Tuning a minibinder against tetraacyldisaccharide 4'-kinase, substitution by substitution

The surface covered by this 64-residue helical binder combined exposed strands, neighbouring loops and a C-terminal helix, with charged groups scattered among hydrophobic patches. The target was tetraacyldisaccharide 4'-kinase from a hydrothermal vent metagenome, possibly just one domain of it. Every structure and binding outcome here came from computation, with nothing measured at the bench.

Target sequence: MINNGALYAGEIPSGLVPKAFINVVTNEQKPLDFFANQTCHAIAGIGHPQRFFDSLVELGVNAQNHAFADHHLFTQKDLEFEGNYPIIMTAKDCVKCKDFATQQMWYLQVDADLSDDFLTKLTNKL

Starting binder: MIKEKLYEAIKPIIEKLPEFDFLSPKEIKERLFSKLYKHFKSKGNKKLMSYASEIKEEFKEYFQ

The two are predicted to dock like this:
């Protein structure tokens, strides 16, 4: 179980939950353990790139991490890494790279975790 | 007073979104409030549905 933002200790639980890896070109979905024990590259050009890299580590992703400045204008050269290894990125950065996407490129799909249990407990407290 | 309790329950969830800068905030906004709306609708609670809609609008800046 991978859940970076969920805390449950008798209070209403909340969190952000990884859901799947999505191929940028084909839209193919893979489960969260798909990249475990694979050599990968990870990129992030966001305000807190280490949080993304930490999320990948918790999913078992063994990645070489490449941090870029927030608002970085990505180019094809930025993503030219040695080998044919997957390149994993945020959904936010994926949008920035669409014009030169390759089948090596995947993004981590994340959602808000509002389980039925959470919703029931919230409603009972109102 | 019930709207205020709902707001205080939702606020911490939304305030964490900037910490997860790698997300698509627009998609998370839709899913968060859609789940709340569906839940209150299934309980027949139109007042909470209305409050959830008002609160969604109050947090619009977090999702821009």
């Amino acid at each position: 179980m991978i859940n970076n933002g969920a805390l449950y200790a008798g209070e209403i639980p909340s969190g952000l939950v990884p859901k799947a890896f999505i191929n940028v070109v084909t839209n193919e979905q893979k489960p969260l353990d798909f990249f475990a024990n694979q050599t990968c590259h990870a990129i992030a050009g966001i305000g807190h790139p280490q949080r993304f890299f930490d999320s990948l580590v918790e999913l078992g992703v063994n990645a070489q991490n490449h941090a870029f400045a927030d608002h970085h204008l990505f180019t094809q050269k930025d993503l030219e890494f040695e080998g044919n290894y997957p390149i994993i990125m945020t959904a936010k950065d994926c949008v920035k790279c669409k014009d030169f996407a390759t089948q090596q490129m995947w993004y981590l799909q994340v959602d808000a975790d509002l389980s039925d249990d959470f919703l029931t407990k919230l409603t009972n407290k109102l | 007073m019930i709207k205020e309790k709902l707001y205080e329950a939702i606020k911490p969830i939304i305030e964490k979104l900037p910490e997860f800068d790698f997300l698509s905030p627009k998609e998370i906004k839709e899913r968060l409030f859609s789940k709340l709306y569906k839940h209150f609708k299934s309980k027949g609670n139109k007042k909470l549905m209305s409050y959830a809609s008002e609160i969604k609008e109050e947090f619009k800046e977090y999702f821009q």

In the starting model, binder F22 lay against target F52, T90 and V110, while binder D21 and R31 formed salt bridges with target K92 and D111. Binder L6, I13 and H39 met the target's last helix. Each mutant was compared with the parent sequence, meaning the best design up to that point. All substitutions were in the binder.

With L17K/F22W, predicted binding moved in neither direction. K17 touched target I12 instead of L16. The larger W22 ring kept the old contacts and added target L16, R51 and S55, plus a backbone hydrogen bond with A91. However, the pose shifted and binder K35 lost its salt bridge to target D111, so gains and losses may have cancelled. The parent stayed.

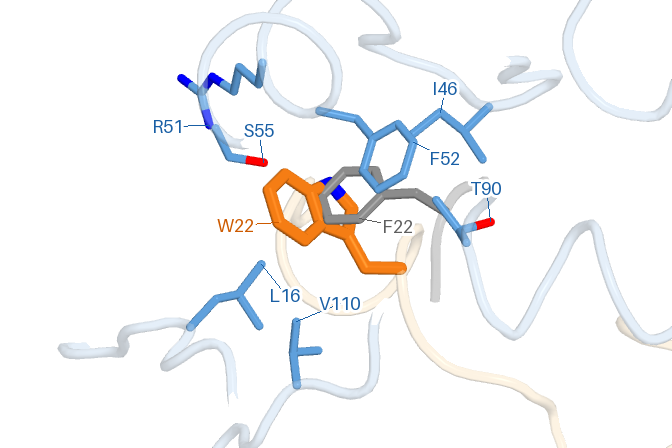
F22W near target L16, R51, F52 and V110, with the old binder laid onto the new pose (old side chain gray, new orange, target residues blue). Each close-up shows one of several predicted models, with close polar atoms joined by dashes; the text counts only contacts that most of the models share.

Predicted affinity after R31Y was about the same. Tyrosine could not reproduce the arginine's salt bridge to target D111, but the mutant had no reliable pose, so the contacts did not explain this tolerance. R31 was kept.

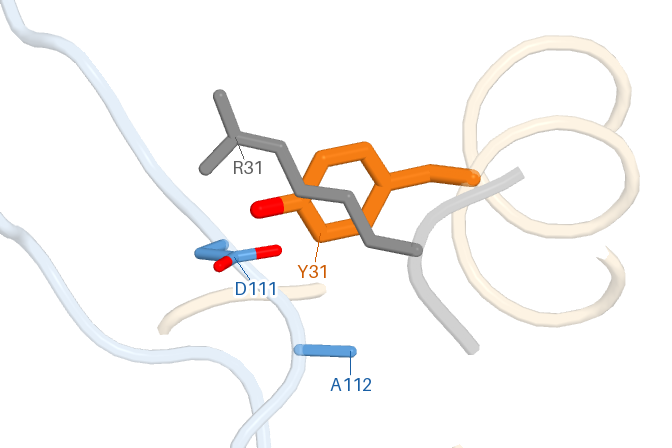
R31Y laid onto the earlier pose, beside target D111 and A112.

When P12L/H39F was made, binding was predicted to be better. P12 had made no consistent contact, whereas L12 reached target L7. H39 had hydrogen-bonded to target T123 and the L119 backbone; F39 gave up those bonds and rested against D116, L119 and T120. Added nonpolar packing at either site could have helped. This mutant became the parent.

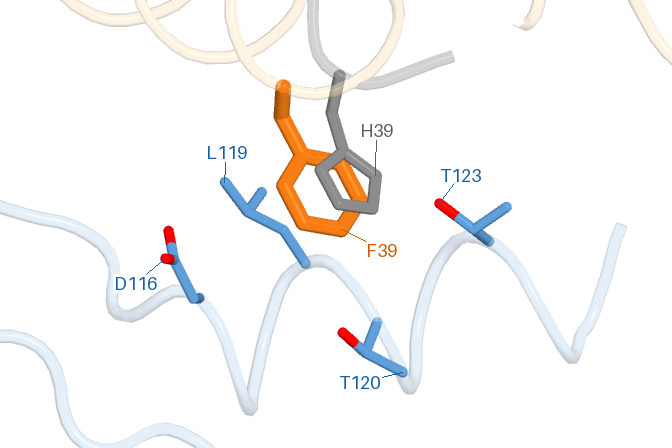
H39F beside target D116, L119, T120 and T123.

Under L6F/K16I, the modelled interaction was disfavoured. Binder L6 had touched target L126, while K16 had no stable partner. The mutant could not be placed with confidence, leaving the responsibility unclear, and it was dropped.

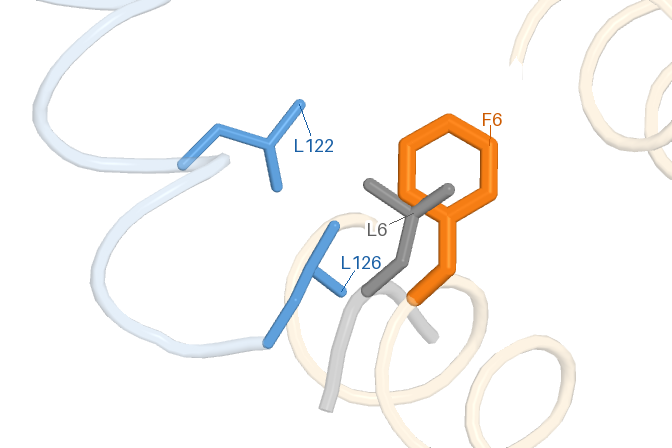
L6F near target L122 and L126.

F22A/R31E looked like a far worse binder than the parent in the prediction, and had no dependable pose. Alanine removed a ring that by now nestled among target L16, I46, R51, F52 and V110. Glutamate put a negative charge where arginine had paired with target D111. Either could have been costly, and neither was kept.

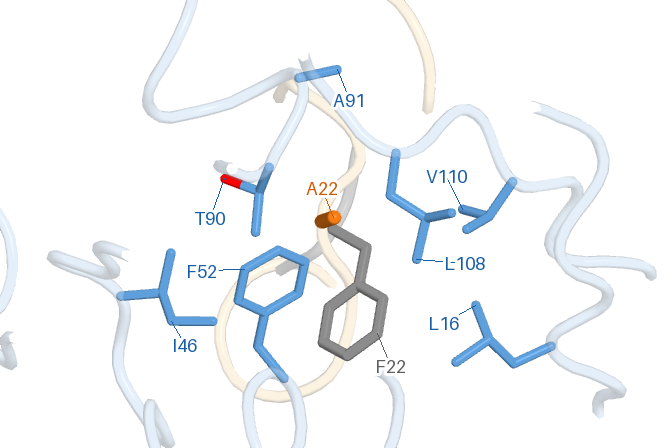
F22A laid onto the earlier pose, among target L16, I46, F52 and V110.

E27F/F39N greatly loosened the binder's predicted grip. E27 had only grazed target A91, whereas F39 had covered D116, L119 and T120. A small polar asparagine probably replaced that packing poorly, though with two changes and an uncertain pose this remained a guess. The parent stood.

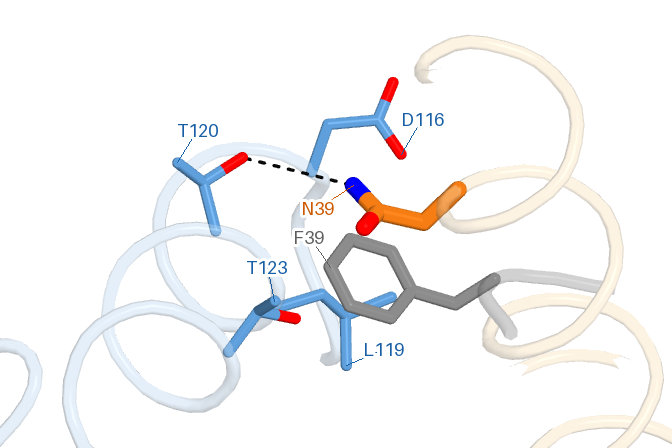
F39N beside target D116, L119, T120 and T123.

With K35R, predicted binding went up. The lysine had paired with target D113. The arginine instead formed a salt bridge with D116, hydrogen-bonded to the L114 backbone and leaned on L119, while binder A9 gained contact with target L122. Arginine's longer reach and branched hydrogen-bonding tip plausibly let it serve an acid and a backbone carbonyl at once. R35 was carried forward.

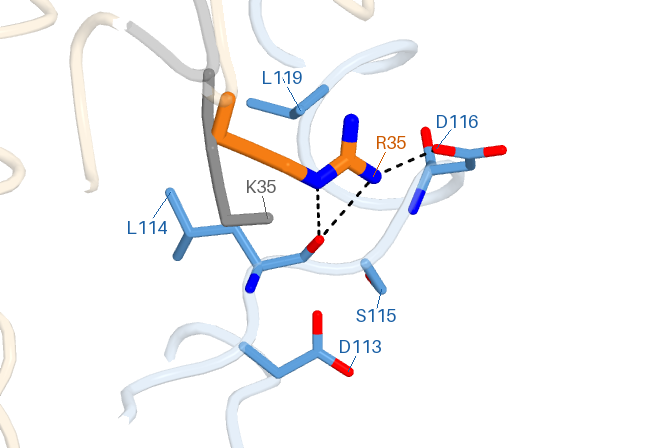
K35R near target D113, L114, D116 and L119.

Predicted affinity after L17F/F20E was reduced. Position 17 moved from target I12 to A112, which binder F20 had previously covered. E20 touched target L16 and formed a salt bridge with R51, but binder E19 and S24 lost their contacts with L16 and A91. The new charge pair may not have repaid the loss of the ring at 20. Both substitutions were set aside.

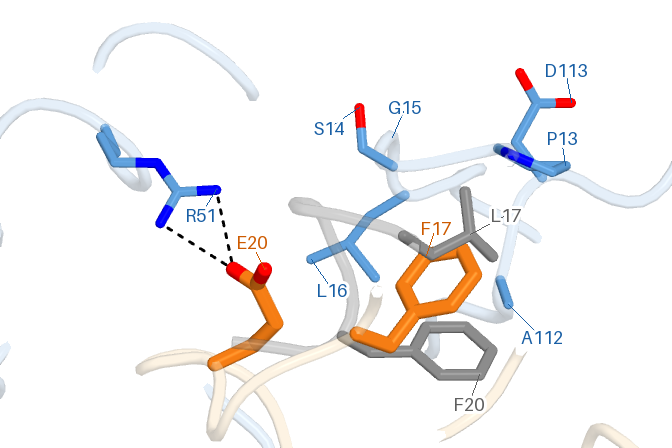
F20E and L17F near target L16, R51 and A112, with the old binder laid onto the new pose.

When F22W/F39M was made, binding was predicted to be far poorer. W22 added target I12 and S55 but lost I46 and the backbone bond to A91. M39 kept L119 and reached T123, but left D116 and T120. Binder D21 also came close to target D70, a like charge. Tryptophan had been tolerated earlier, which cast suspicion on methionine, although the background had since changed. The parent was retained.

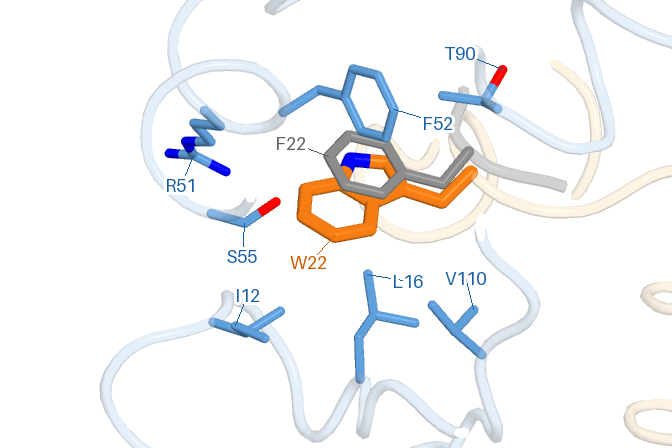
F22W among target I12, L16, R51, F52, S55 and V110.

Under L6F/F22L, the computed interaction was strongly disfavoured, and no convincing pose emerged. Leucine kept position 22 hydrophobic but offered less surface to the pocket around target F52, while phenylalanine added bulk beside target L126. The two effects could not be separated, and the mutant was discarded.

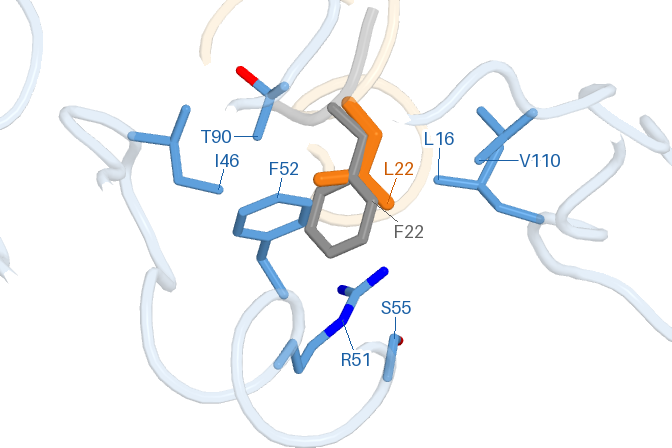
F22L among target L16, I46, R51, F52 and V110.

L17F/E19D looked like a far better binder than the parent in the prediction. L17 had touched only target I12; F17 also spanned A112, D113 and L114. E19 had hydrogen-bonded to target S14 and touched L16. D19 kept both, and added hydrogen bonds to the G15 and L16 backbone, contact with A112 and a salt bridge to R51. The shorter acid seemed to fit snugly against this loop, perhaps held there by the nearby ring. The pair entered the parent sequence.

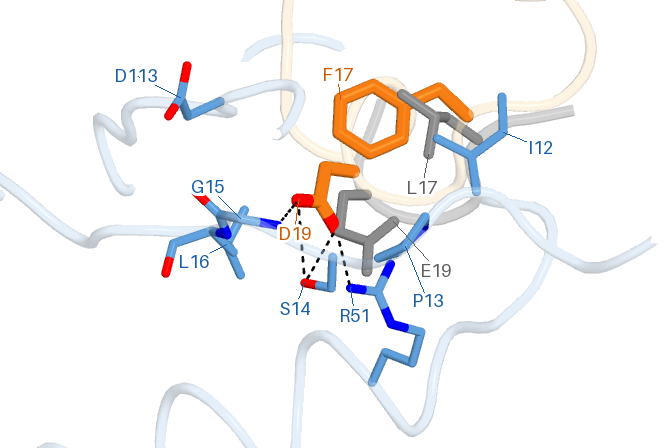
E19D and L17F near target I12, S14, G15, L16, R51 and D113.

The reversion F17L greatly loosened the predicted grip. Leucine merely brushed target L114 and F118, giving up the ring's broad footprint, and binder D19 lost its bonds to the G15 and L16 backbone. Aspartate alone was therefore not enough, and F17 appeared to support its hydrogen bonds. F17 stayed.

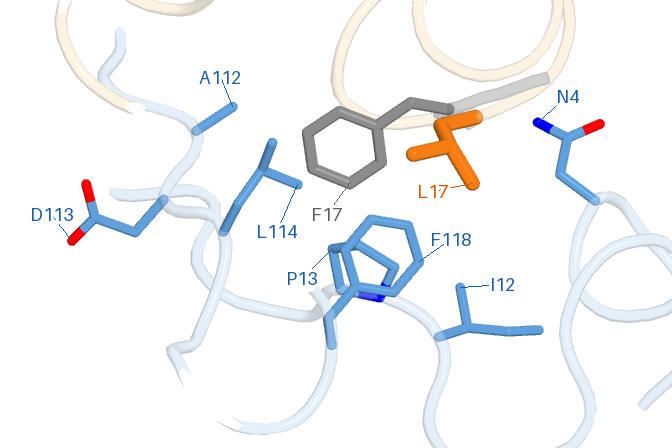
F17L near target I12, A112, D113, L114 and F118.

With L6F/F39I, predicted binding fell steeply. The pose was too uncertain to read. A beta-branched isoleucine might have covered target D116, L119 and T120 less well than a flat ring, but the change beside target L126 could equally have been responsible. Neither was adopted.

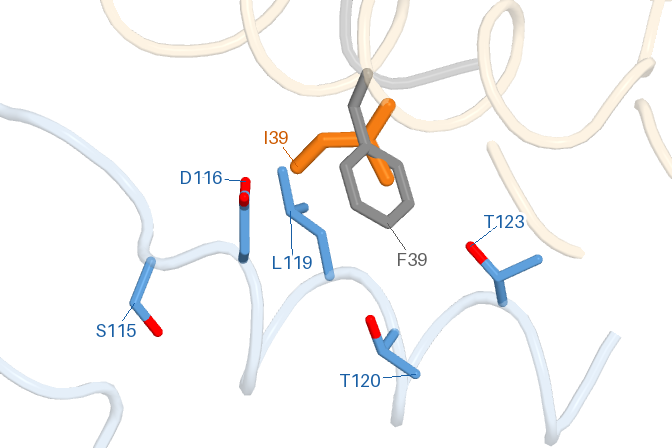
F39I laid onto the earlier pose, beside target D116, L119, T120 and T123.

Predicted affinity after F17L/D21M was sharply reduced. L17 touched only target L7, and binder D19 lost its hydrogen bond to target S14. M21 lay along target I46, G47 and H48, but lacked the aspartate's salt bridge to K92 and hydrogen bond to the G47 backbone. Since F17L alone had already been very damaging, the cost of D21M was unknown. The parent was unchanged.

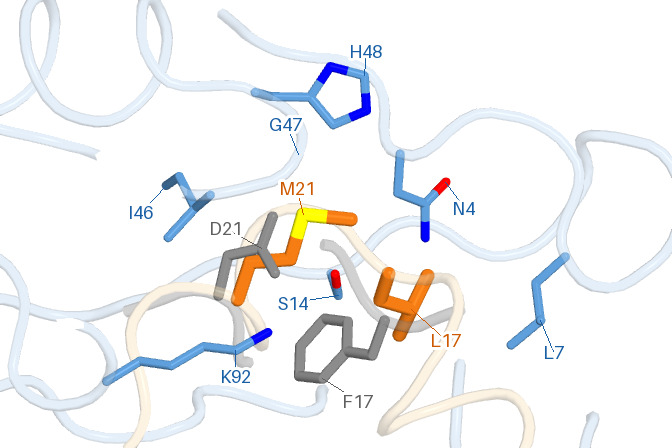
F17L and D21M near target L7, I46, G47, H48 and K92.

When L6F was made alone, binding was predicted to be far poorer. The ring found no lasting partner where leucine had touched target L126. Binder K5 also lost L126, and binder F17 slid from target A112 and D113 toward S14 and F118. The extra bulk may have unseated the first helix. This substitution could thus have accounted for the losses in the earlier pairs containing it. L6 was kept.

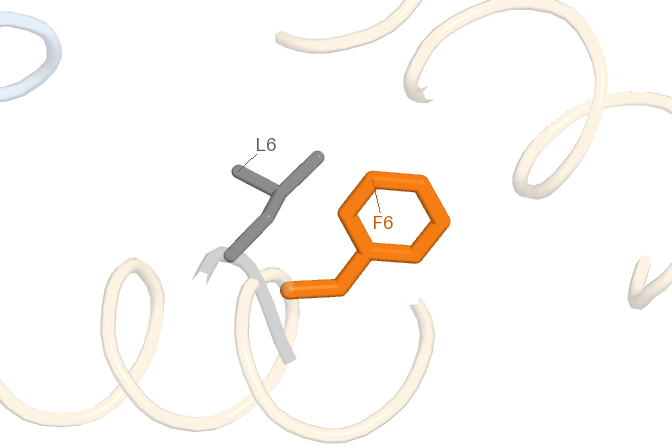
L6F with the old binder laid onto the new pose, and no target residue close enough to draw.

Under K16R/F17P, the modelled interaction was strongly disfavoured. K16 had only skimmed target I12, and neither new residue held a consistent contact. Binder D19 lost its bonds to target S14 and G15. Proline, which removed the ring and constrained the loop, was the likelier cause, given the result for F17L. This mutant was not kept.

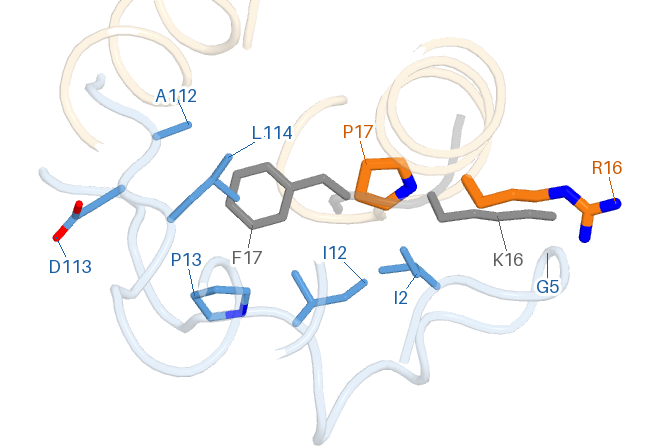
F17P and K16R near target I12, A112, D113 and L114.

The best design overall was P12L/L17F/E19D/K35R/H39F, predicted to bind far better than the start and with a confidently modelled interface.

Final binder: MIKEKLYEAIKLIIEKFPDFDFLSPKEIKERLFSRLYKFFKSKGNKKLMSYASEIKEEFKEYFQ

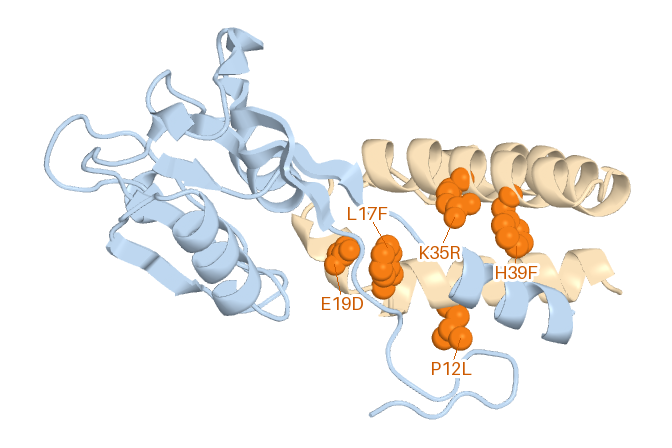
The whole final complex, with the target pale blue, the binder pale orange and side chains that differ from the start as orange spheres.

The predictions favoured an aromatic ring at binder position 17, across target I12 and A112 to L114, together with a short acid at 19 for the S14 to L16 loop and R51. They also favoured arginine at 35, bridging target D113 and D116 and the L114 backbone, and leucine at 6 against target L126. These preferences at 6, 17 and 35 had the clearest support, because each was tested by a single substitution.

Phenylalanines at binder 22, in the pocket around target F52 and V110, and at 39, over target L119, also carried the final interface, although they were only ever varied in pairs. The same caution applied to L12 against target L7, F20 against A112 and D21 with K92. Binder R31 paired with target D111, but tyrosine there made little predicted difference. The changes to avoid were phenylalanine at 6 and loss of the ring at 17, and more tentatively smaller side chains at 22, non-aromatic ones at 39, and acids at 20 or 31.